# Designing a nanobody against momilactone A synthase

The target is momilactone A synthase, from Pentapetalae, possibly just one domain of it.

Target sequence: MSKSRLEGKVALVTGAASGIGEETVRLFAANGAFVVAADVQDGLGQQVVQSIGSEKVTYHHCDVRDEKQVEATVNYTLEKYGKLDILFSNAGIIGKDAAKYFEY

Starting nanobody, numbered sequentially along the chain: EVQLVESGGGTVQPGGSLRLSCEVSGTILSIPMSGWDRQAPGKQRELVATIILEDYKFYADSVKGRFAISRDKDKNTVYLEMNNLKPEDTAVYYCDVIAPSSGEFKIRESWGQGTQVTVSS

The two are predicted to dock like this:
Amino acid sequence: MSKSRLEGKVALVTGAASGIGEETVRLFAANGAFVVAADVQDGLGQQVVQSIGSEKVTYHHCDVRDEKQVEATVNYTLEKYGKLDILFSNAGIIGKDAAKYFEY
Amino acid sequence: EVQLVESGGGTVQPGGSLRLSCEVSGTILSIPMSGWDRQAPGKQRELVATIILEDYKFYADSVKGRFAISRDKDKNTVYLEMNNLKPEDTAVYYCDVIAPSSGEFKIRESWGQGTQVTVSS
């Protein structure tokens, strides 16, 4: 891999255990990012981490409908990596802007 | 398969401005990440700008404050606005798009032919 567009960046992806969220985690990690994969589906989320490698991706339980859990997940990310460059909000917040990146 | 058409290059004086466009076509459901690279004669290809969705934008240090990457939500088009151009910005500029594909996630689907930017005094 000759280039990593996200080398050293830190991303938090919600809804990360399946679907578009999982694909996003894999894309970001493959491009050099460290990723916190956040979901409520703990088993599936941990399988995503295992398949990529825990050096690049960690799993954190987060129900995005609960503001305290979202805050805890952001704080976890900041404590672990010292920053947060990208918040990919895939779960629980679907609006007209989400359609421009995801069609299903 | 994804196809890219780059445009907007040309020759300008130092301090001038150009806007590059990258039209993306083909079987595309989403474009979570895209960007621009450049390659000057005799040099290695380097990252210039990256955009995630429409919100997160990252730039090479050499172009920060002068270049702006963006996407049009109603079109599959990636833009690079280049201001206060300098001779060292002379290069062929390439648009990169990374999109998922059916059955397998492809990190890089295709690359355009590039568009020449020449900044000369």

Every structure and outcome here comes from computation, with no affinity measured.

## Round 1: S30R

Problem: What does a long, positive side chain do in place of the binder's CDR1 Ser30?

Solution: Predicted affinity is essentially unchanged. Serine has no steady contact, and arginine adds only a backbone-to-backbone hydrogen bond with target Phe102, which makes no use of its charge. The starting design remains the incumbent.

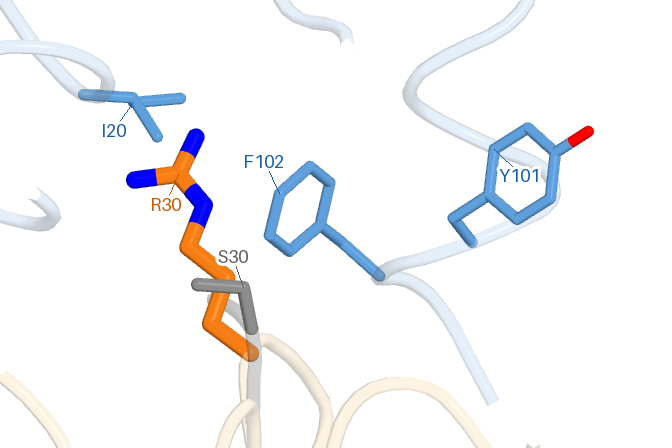
S30R near target Ile20, Tyr101 and Phe102, with the old side chain gray, the new one orange and target residues blue. Only one of the repeated predictions is pictured each time, with dashes for its possible hydrogen bonds; the text counts only contacts that most of the models share.

## Round 2: E54M

Problem: Does it matter whether the binder's CDR2 position 54 is acidic or hydrophobic?

Solution: The calculation has no real preference. Neither glutamate nor methionine holds a contact with the target, and Glu54 stays.

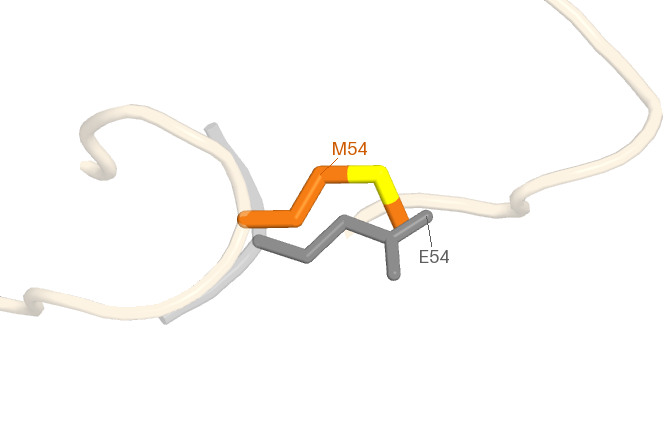
E54M, with the old binder laid onto the new pose and no target residue near enough to draw.

## Round 3: E54Y+F58K

Problem: What if the binder's CDR2 gains a ring at 54 and trades one for lysine at 58?

Solution: The predicted loss is large, and the variant cannot be placed reliably. Glu54 has no steady partner, but Phe58 lies against target Leu6, Lys9, Asp85 and Ile86. Replacing that ring with a positive charge near Lys9 is a plausible cause, though the pair does not isolate it.

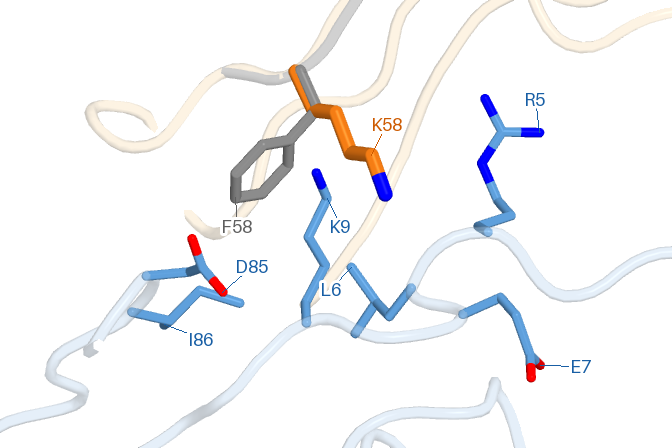
F58K laid onto the earlier design's pose, near target Leu6, Lys9, Asp85 and Ile86.

## Round 4: D55M

Problem: How does methionine compare with the binder's Asp55 in CDR2?

Solution: Predicted binding stays level. Neither side chain engages the target consistently, so the incumbent stands.

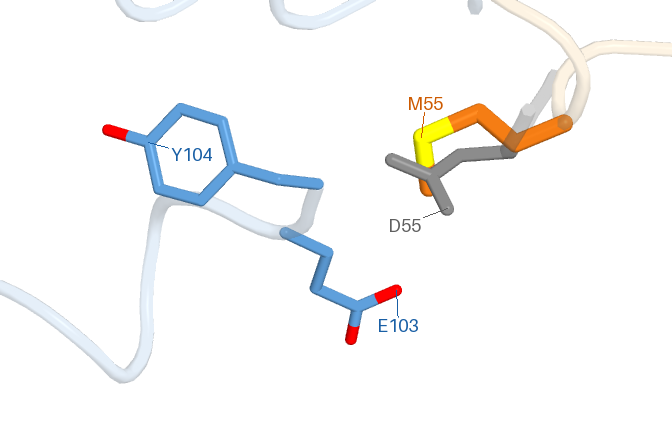
D55M near target Glu103 and Tyr104.

## Round 5: P32I

Problem: What follows when the binder's CDR1 Pro32 becomes isoleucine?

Solution: Predicted affinity rises sharply, making this the new incumbent. Proline only grazes target Leu27, whereas isoleucine rests against Phe88 on the target's strand. A branched hydrocarbon probably covers this nonpolar surface better than proline's compact ring. Elsewhere, binder Trp111 meets target Lys3, and binder Phe58 leaves target Asp85.

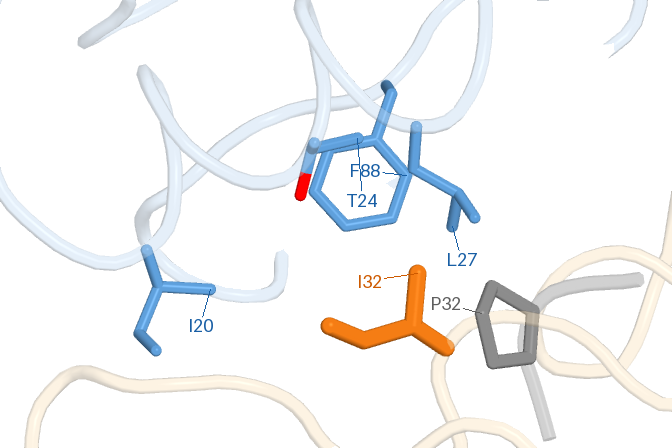
P32I among target Ile20, Thr24, Leu27 and Phe88.

## Round 6: F58L

Problem: Can leucine stand in for the binder's Phe58?

Solution: The swap is predicted to weaken binding. Phenylalanine spans target Leu6, Lys9 and Ile86, but leucine reaches only Lys9, and binder Tyr56 loses its packing against target Leu87. Hydrophobicity alone seems insufficient without the ring's breadth.

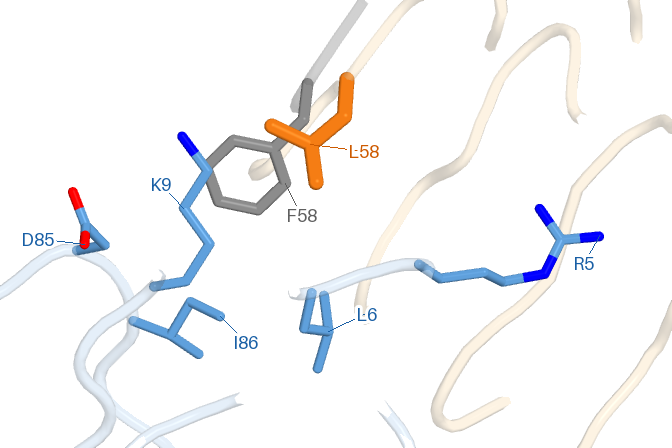
F58L near target Leu6, Lys9 and Ile86.

## Round 7: Y56K+E109D

Problem: What comes of lysine at the binder's CDR2 position 56, together with a shorter acid at CDR3 position 109?

Solution: The calculation strongly disfavors the pair and finds no dependable binding arrangement. In the incumbent, Tyr56 covers target Asp85, Ile86 and Leu87 and hydrogen-bonds to the Leu87 backbone, while Glu109 forms a salt bridge with target Lys3. Both sets of contacts are at risk, so neither swap can be singled out.

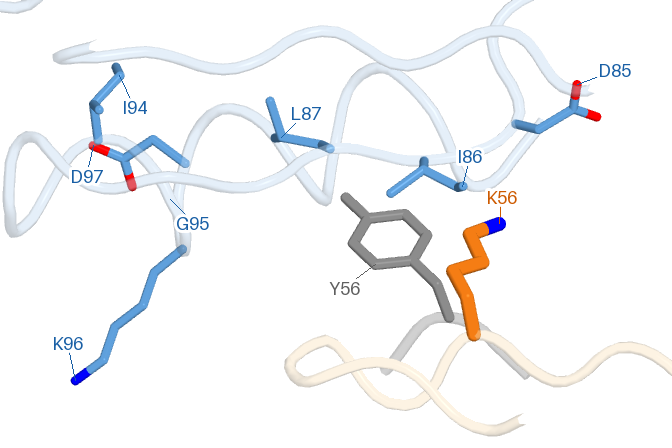
Y56K near target Asp85, Ile86 and Leu87.

## Round 8: D55E

Problem: Does lengthening the binder's Asp55 by one carbon make a difference?

Solution: The prediction hardly moves. Glutamate finds no steady partner either, and although binder Asp96 gains packing against target Arg5, the incumbent is unchanged.

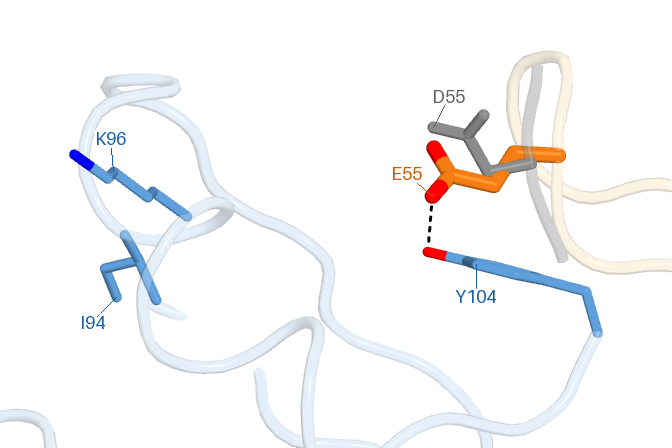
D55E near target Ile94, Lys96 and Tyr104.

## Round 9: M33V

Problem: How does short, branched valine fare in place of the binder's CDR1 Met33?

Solution: Predicted affinity falls steeply, and the pose shifts. Methionine reaches both the target's loop, at Arg5 and Leu6, and its helix, at Leu27. Valine retains only Arg5.

Binder Ile32 also loses target Phe88, and binder Phe58 loses target Leu6. New contacts, including binder Phe105 with target Glu23 and Arg26, do not compensate. Methionine's length probably helps seat the whole interface.

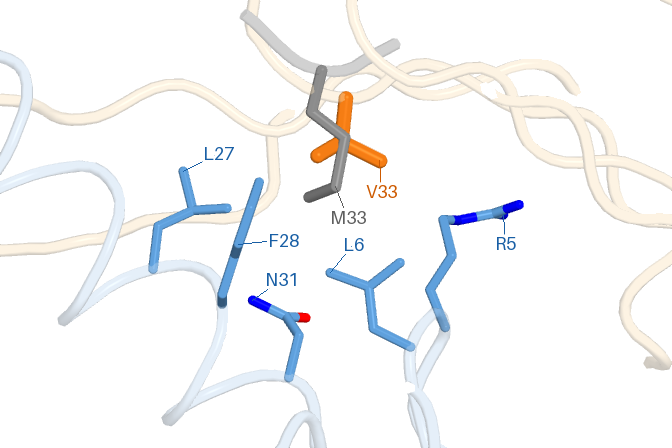
M33V near target Arg5, Leu6 and Leu27.

## Round 10: E109T

Problem: What happens when the binder's Glu109 becomes small, neutral threonine?

Solution: This variant is predicted to bind more weakly. The salt bridge to target Lys3 disappears with nothing in its place, and binder Trp111 loses Lys3 too. Threonine appears to lack the charge and reach that suit this lysine.

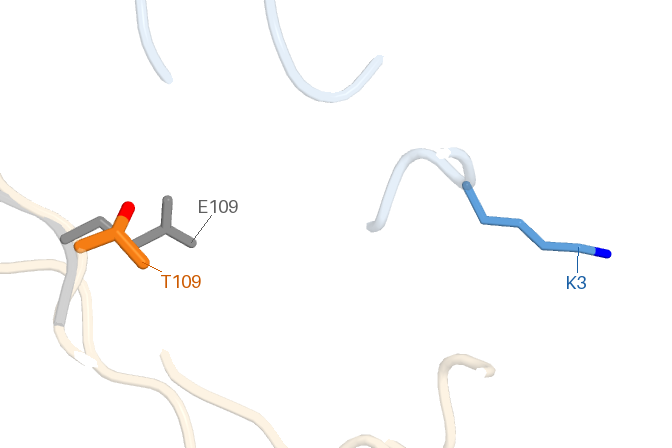
E109T beside target Lys3.

## Round 11: F58N

Problem: How does a polar amide serve at the binder's position 58?

Solution: It brings a predicted loss. Where phenylalanine covers target Leu6, Lys9 and Ile86, asparagine merely brushes Arg5 and Lys9. Binder Tyr56 loses its packing and hydrogen bond with target Leu87, and binder Trp111 parts from target Lys3. As with leucine, removing the ring seems to unsettle its neighbor.

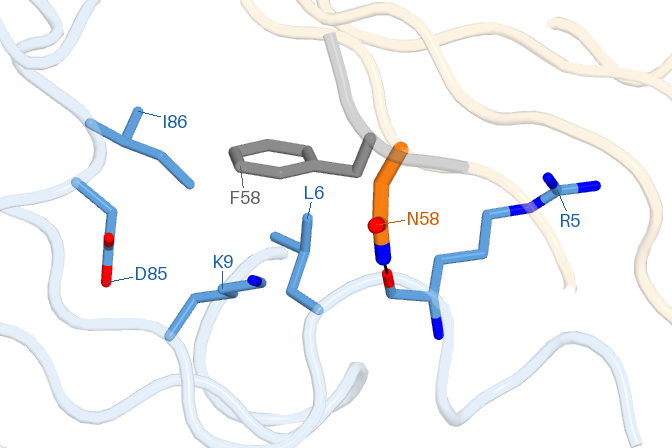
F58N near target Arg5, Leu6, Lys9 and Ile86.

## Round 12: I52Y

Problem: What does tyrosine do in place of the binder's CDR2 Ile52?

Solution: Predicted binding is much weaker, with no trustworthy pose. Isoleucine nestles among target Leu6, Phe28 and Ile86. A large ring with a polar tip may not fit that hydrophobic recess, though no reliable structure confirms this.

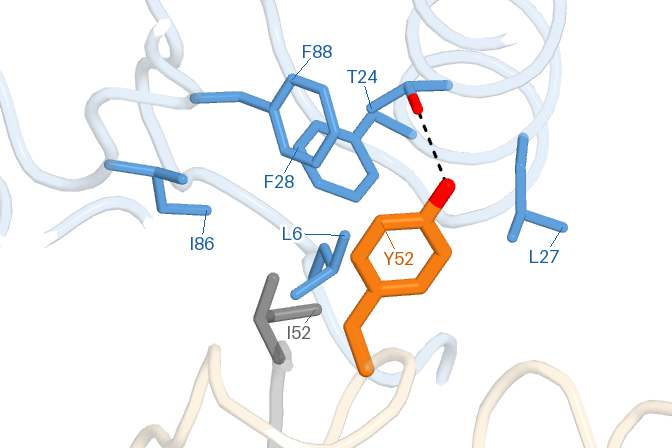
I52Y among target Leu6, Phe28, Ile86 and Phe88.

## Round 13: D55L

Problem: What about a branched hydrocarbon at the binder's position 55?

Solution: There is no appreciable predicted change. Like aspartate, leucine makes no lasting target contact, and it is not kept.

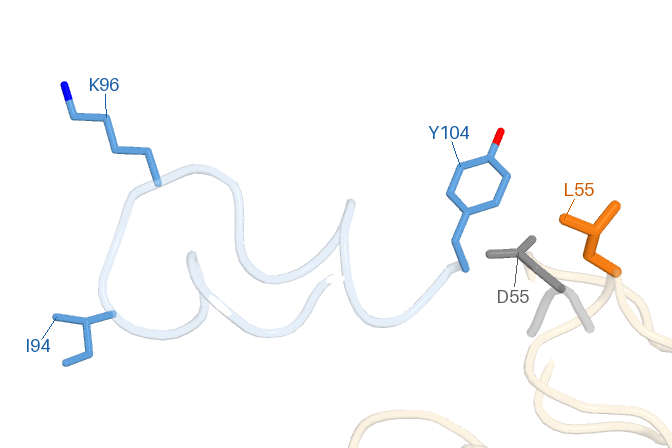
D55L near target Ile94, Lys96 and Tyr104.

## Round 14: D55Y

Problem: And what about an aromatic ring at that same position?

Solution: Predicted affinity again holds steady. Unlike aspartate, tyrosine reaches target Tyr104, as binder Leu53 now does too. Extra contact does not automatically mean a predicted gain, and Asp55 stays.

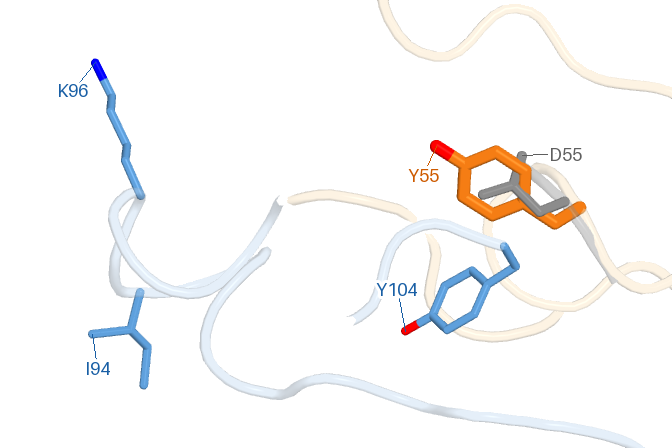
D55Y near target Ile94, Lys96 and Tyr104.

## Round 15: F105N

Problem: What is the effect of exchanging the binder's CDR3 Phe105 for asparagine?

Solution: The calculation favors the swap, which joins P32I in the incumbent. Phenylalanine leans on target Ile20, while asparagine sits against the adjacent loop residue Gly19. Binder Asp96 gains packing against target Arg5, but the salt bridge from binder Glu109 to target Lys3 is lost. These contacts do not clearly explain the result.

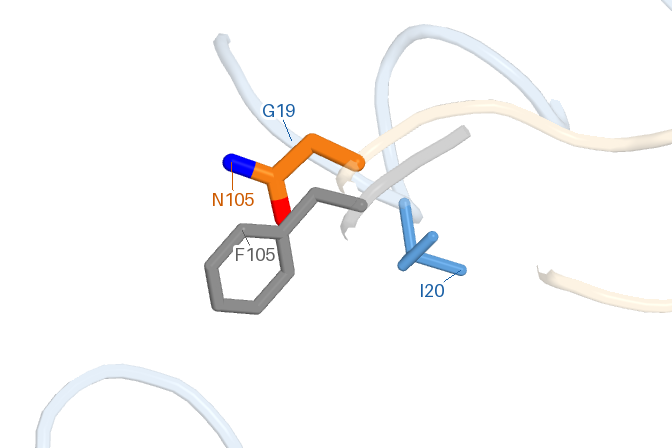
F105N near target Gly19 and Ile20, with the old binder laid onto the new pose.

## Round 16: S30Y+I52V

Problem: What results from enlarging the binder's Ser30 to tyrosine while trimming its Ile52 to valine?

Solution: The pair is predicted to strengthen binding and becomes the incumbent. Where serine has no steady contact, Tyr30 lays its ring against target Phe88. Val52 keeps target Phe28 and Ile86 but gives up Leu6. Binder Asp96 and Glu109 both gain salt bridges to target Lys3. Aromatic packing is an appealing explanation, but neither swap is tested alone.

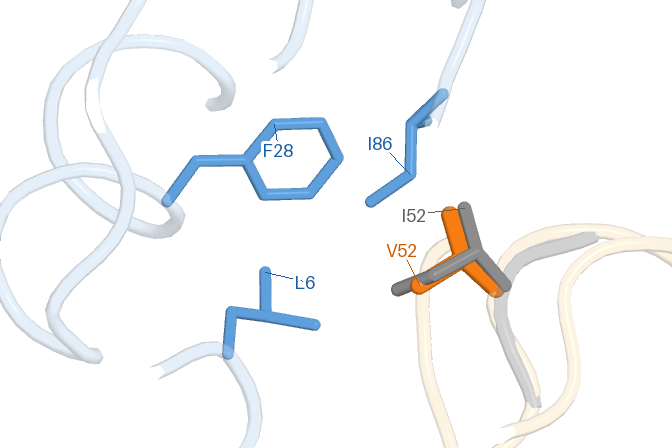
I52V near target Leu6, Phe28 and Ile86, with the old binder laid onto the new pose.

## Round 17: K106P

Problem: What does proline do in place of the binder's CDR3 Lys106?

Solution: Predicted affinity drops. Lysine only skims target Ile20 and Glu23, and proline only Glu23, but other contacts suffer. Binder Asn105 loses target Gly19, binder Ile107 loses target Leu27, and binder Tyr56 loses target Phe102. Proline's constrained backbone may reshape the loop that positions its neighbors.

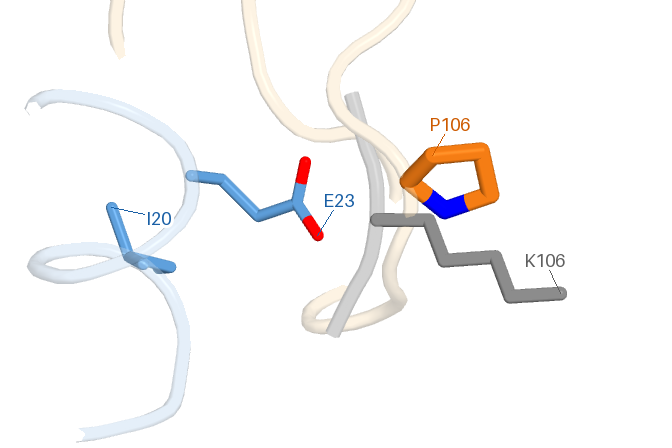
K106P near target Ile20 and Glu23.

## Round 18: F58D

Problem: With target Lys9 nearby, how does aspartate compare with the binder's Phe58?

Solution: The calculation disfavors it. Aspartate forms no salt bridge and keeps none of the ring's contacts with target Leu6, Lys9 and Ile86. Binder Tyr56 picks up Leu6 and Lys9 but surrenders its packing and hydrogen bond with target Leu87, while binder Leu47 loses target Ser4. A nearby opposite charge seems a poor substitute for the ring.

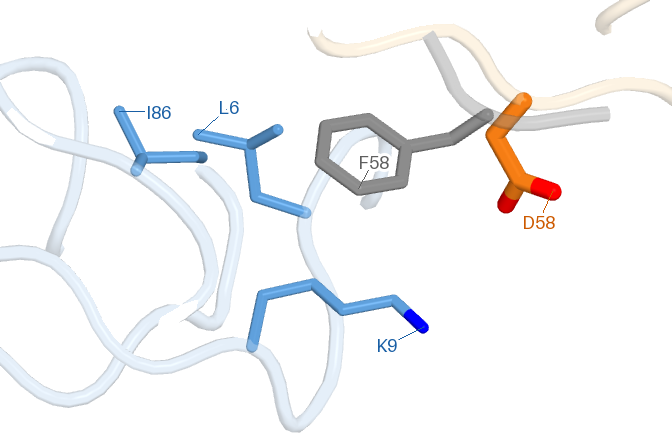
F58D near target Leu6, Lys9 and Ile86.

## What this target wants from a binder

The best design is the incumbent from round 16, carrying S30Y+P32I+I52V+F105N. Its interface is modelled with confidence, and it is predicted to bind far more tightly than the start.

Final sequence: EVQLVESGGGTVQPGGSLRLSCEVSGTILYIIMSGWDRQAPGKQRELVATIVLEDYKFYADSVKGRFAISRDKDKNTVYLEMNNLKPEDTAVYYCDVIAPSSGENKIRESWGQGTQVTVSS

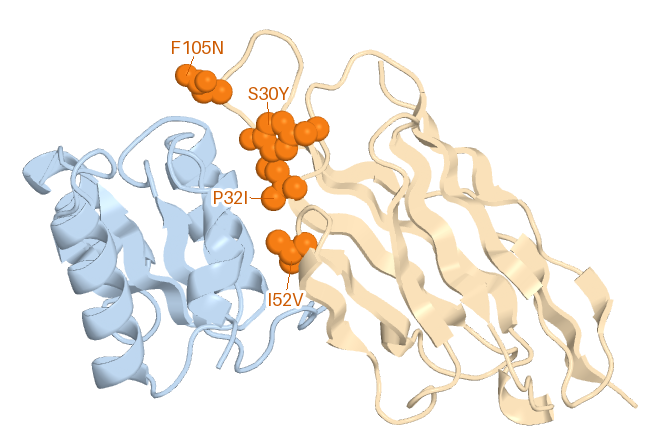
The final complex, with the target pale blue, the binder pale orange and side chains that differ from the start as orange spheres.

The predictions favor hydrophobic coverage of the target's helix and strand. Binder Ile32, the clearest single gain, contacts target Phe28 and Phe88 in the final design, with binder Tyr30 and Leu53 also against Phe88. Position 33 appears to need methionine's reach, and position 52 a compact aliphatic side chain. Binder Phe58 covers target Leu6, Lys9 and Ile86 and seems to support binder Tyr56, which hydrogen-bonds to the target's Leu87 backbone.

The target's basic loop is met by acids: binder Asp37 and Asp96 pair with Arg5, and binder Asp96 and Glu109 with Lys3. Binder Ala49 and Thr50 add hydrogen bonds to Arg5. Along the target's helix, binder Ile98 and Ile107 cover Leu27, and asparagine is preferred to phenylalanine at binder position 105.

On the binder, the predictions argue against valine at 33, tyrosine at 52, losing the ring at 58, proline at 106 and threonine at 109. They are largely indifferent to the single swaps tried at 54 and 55.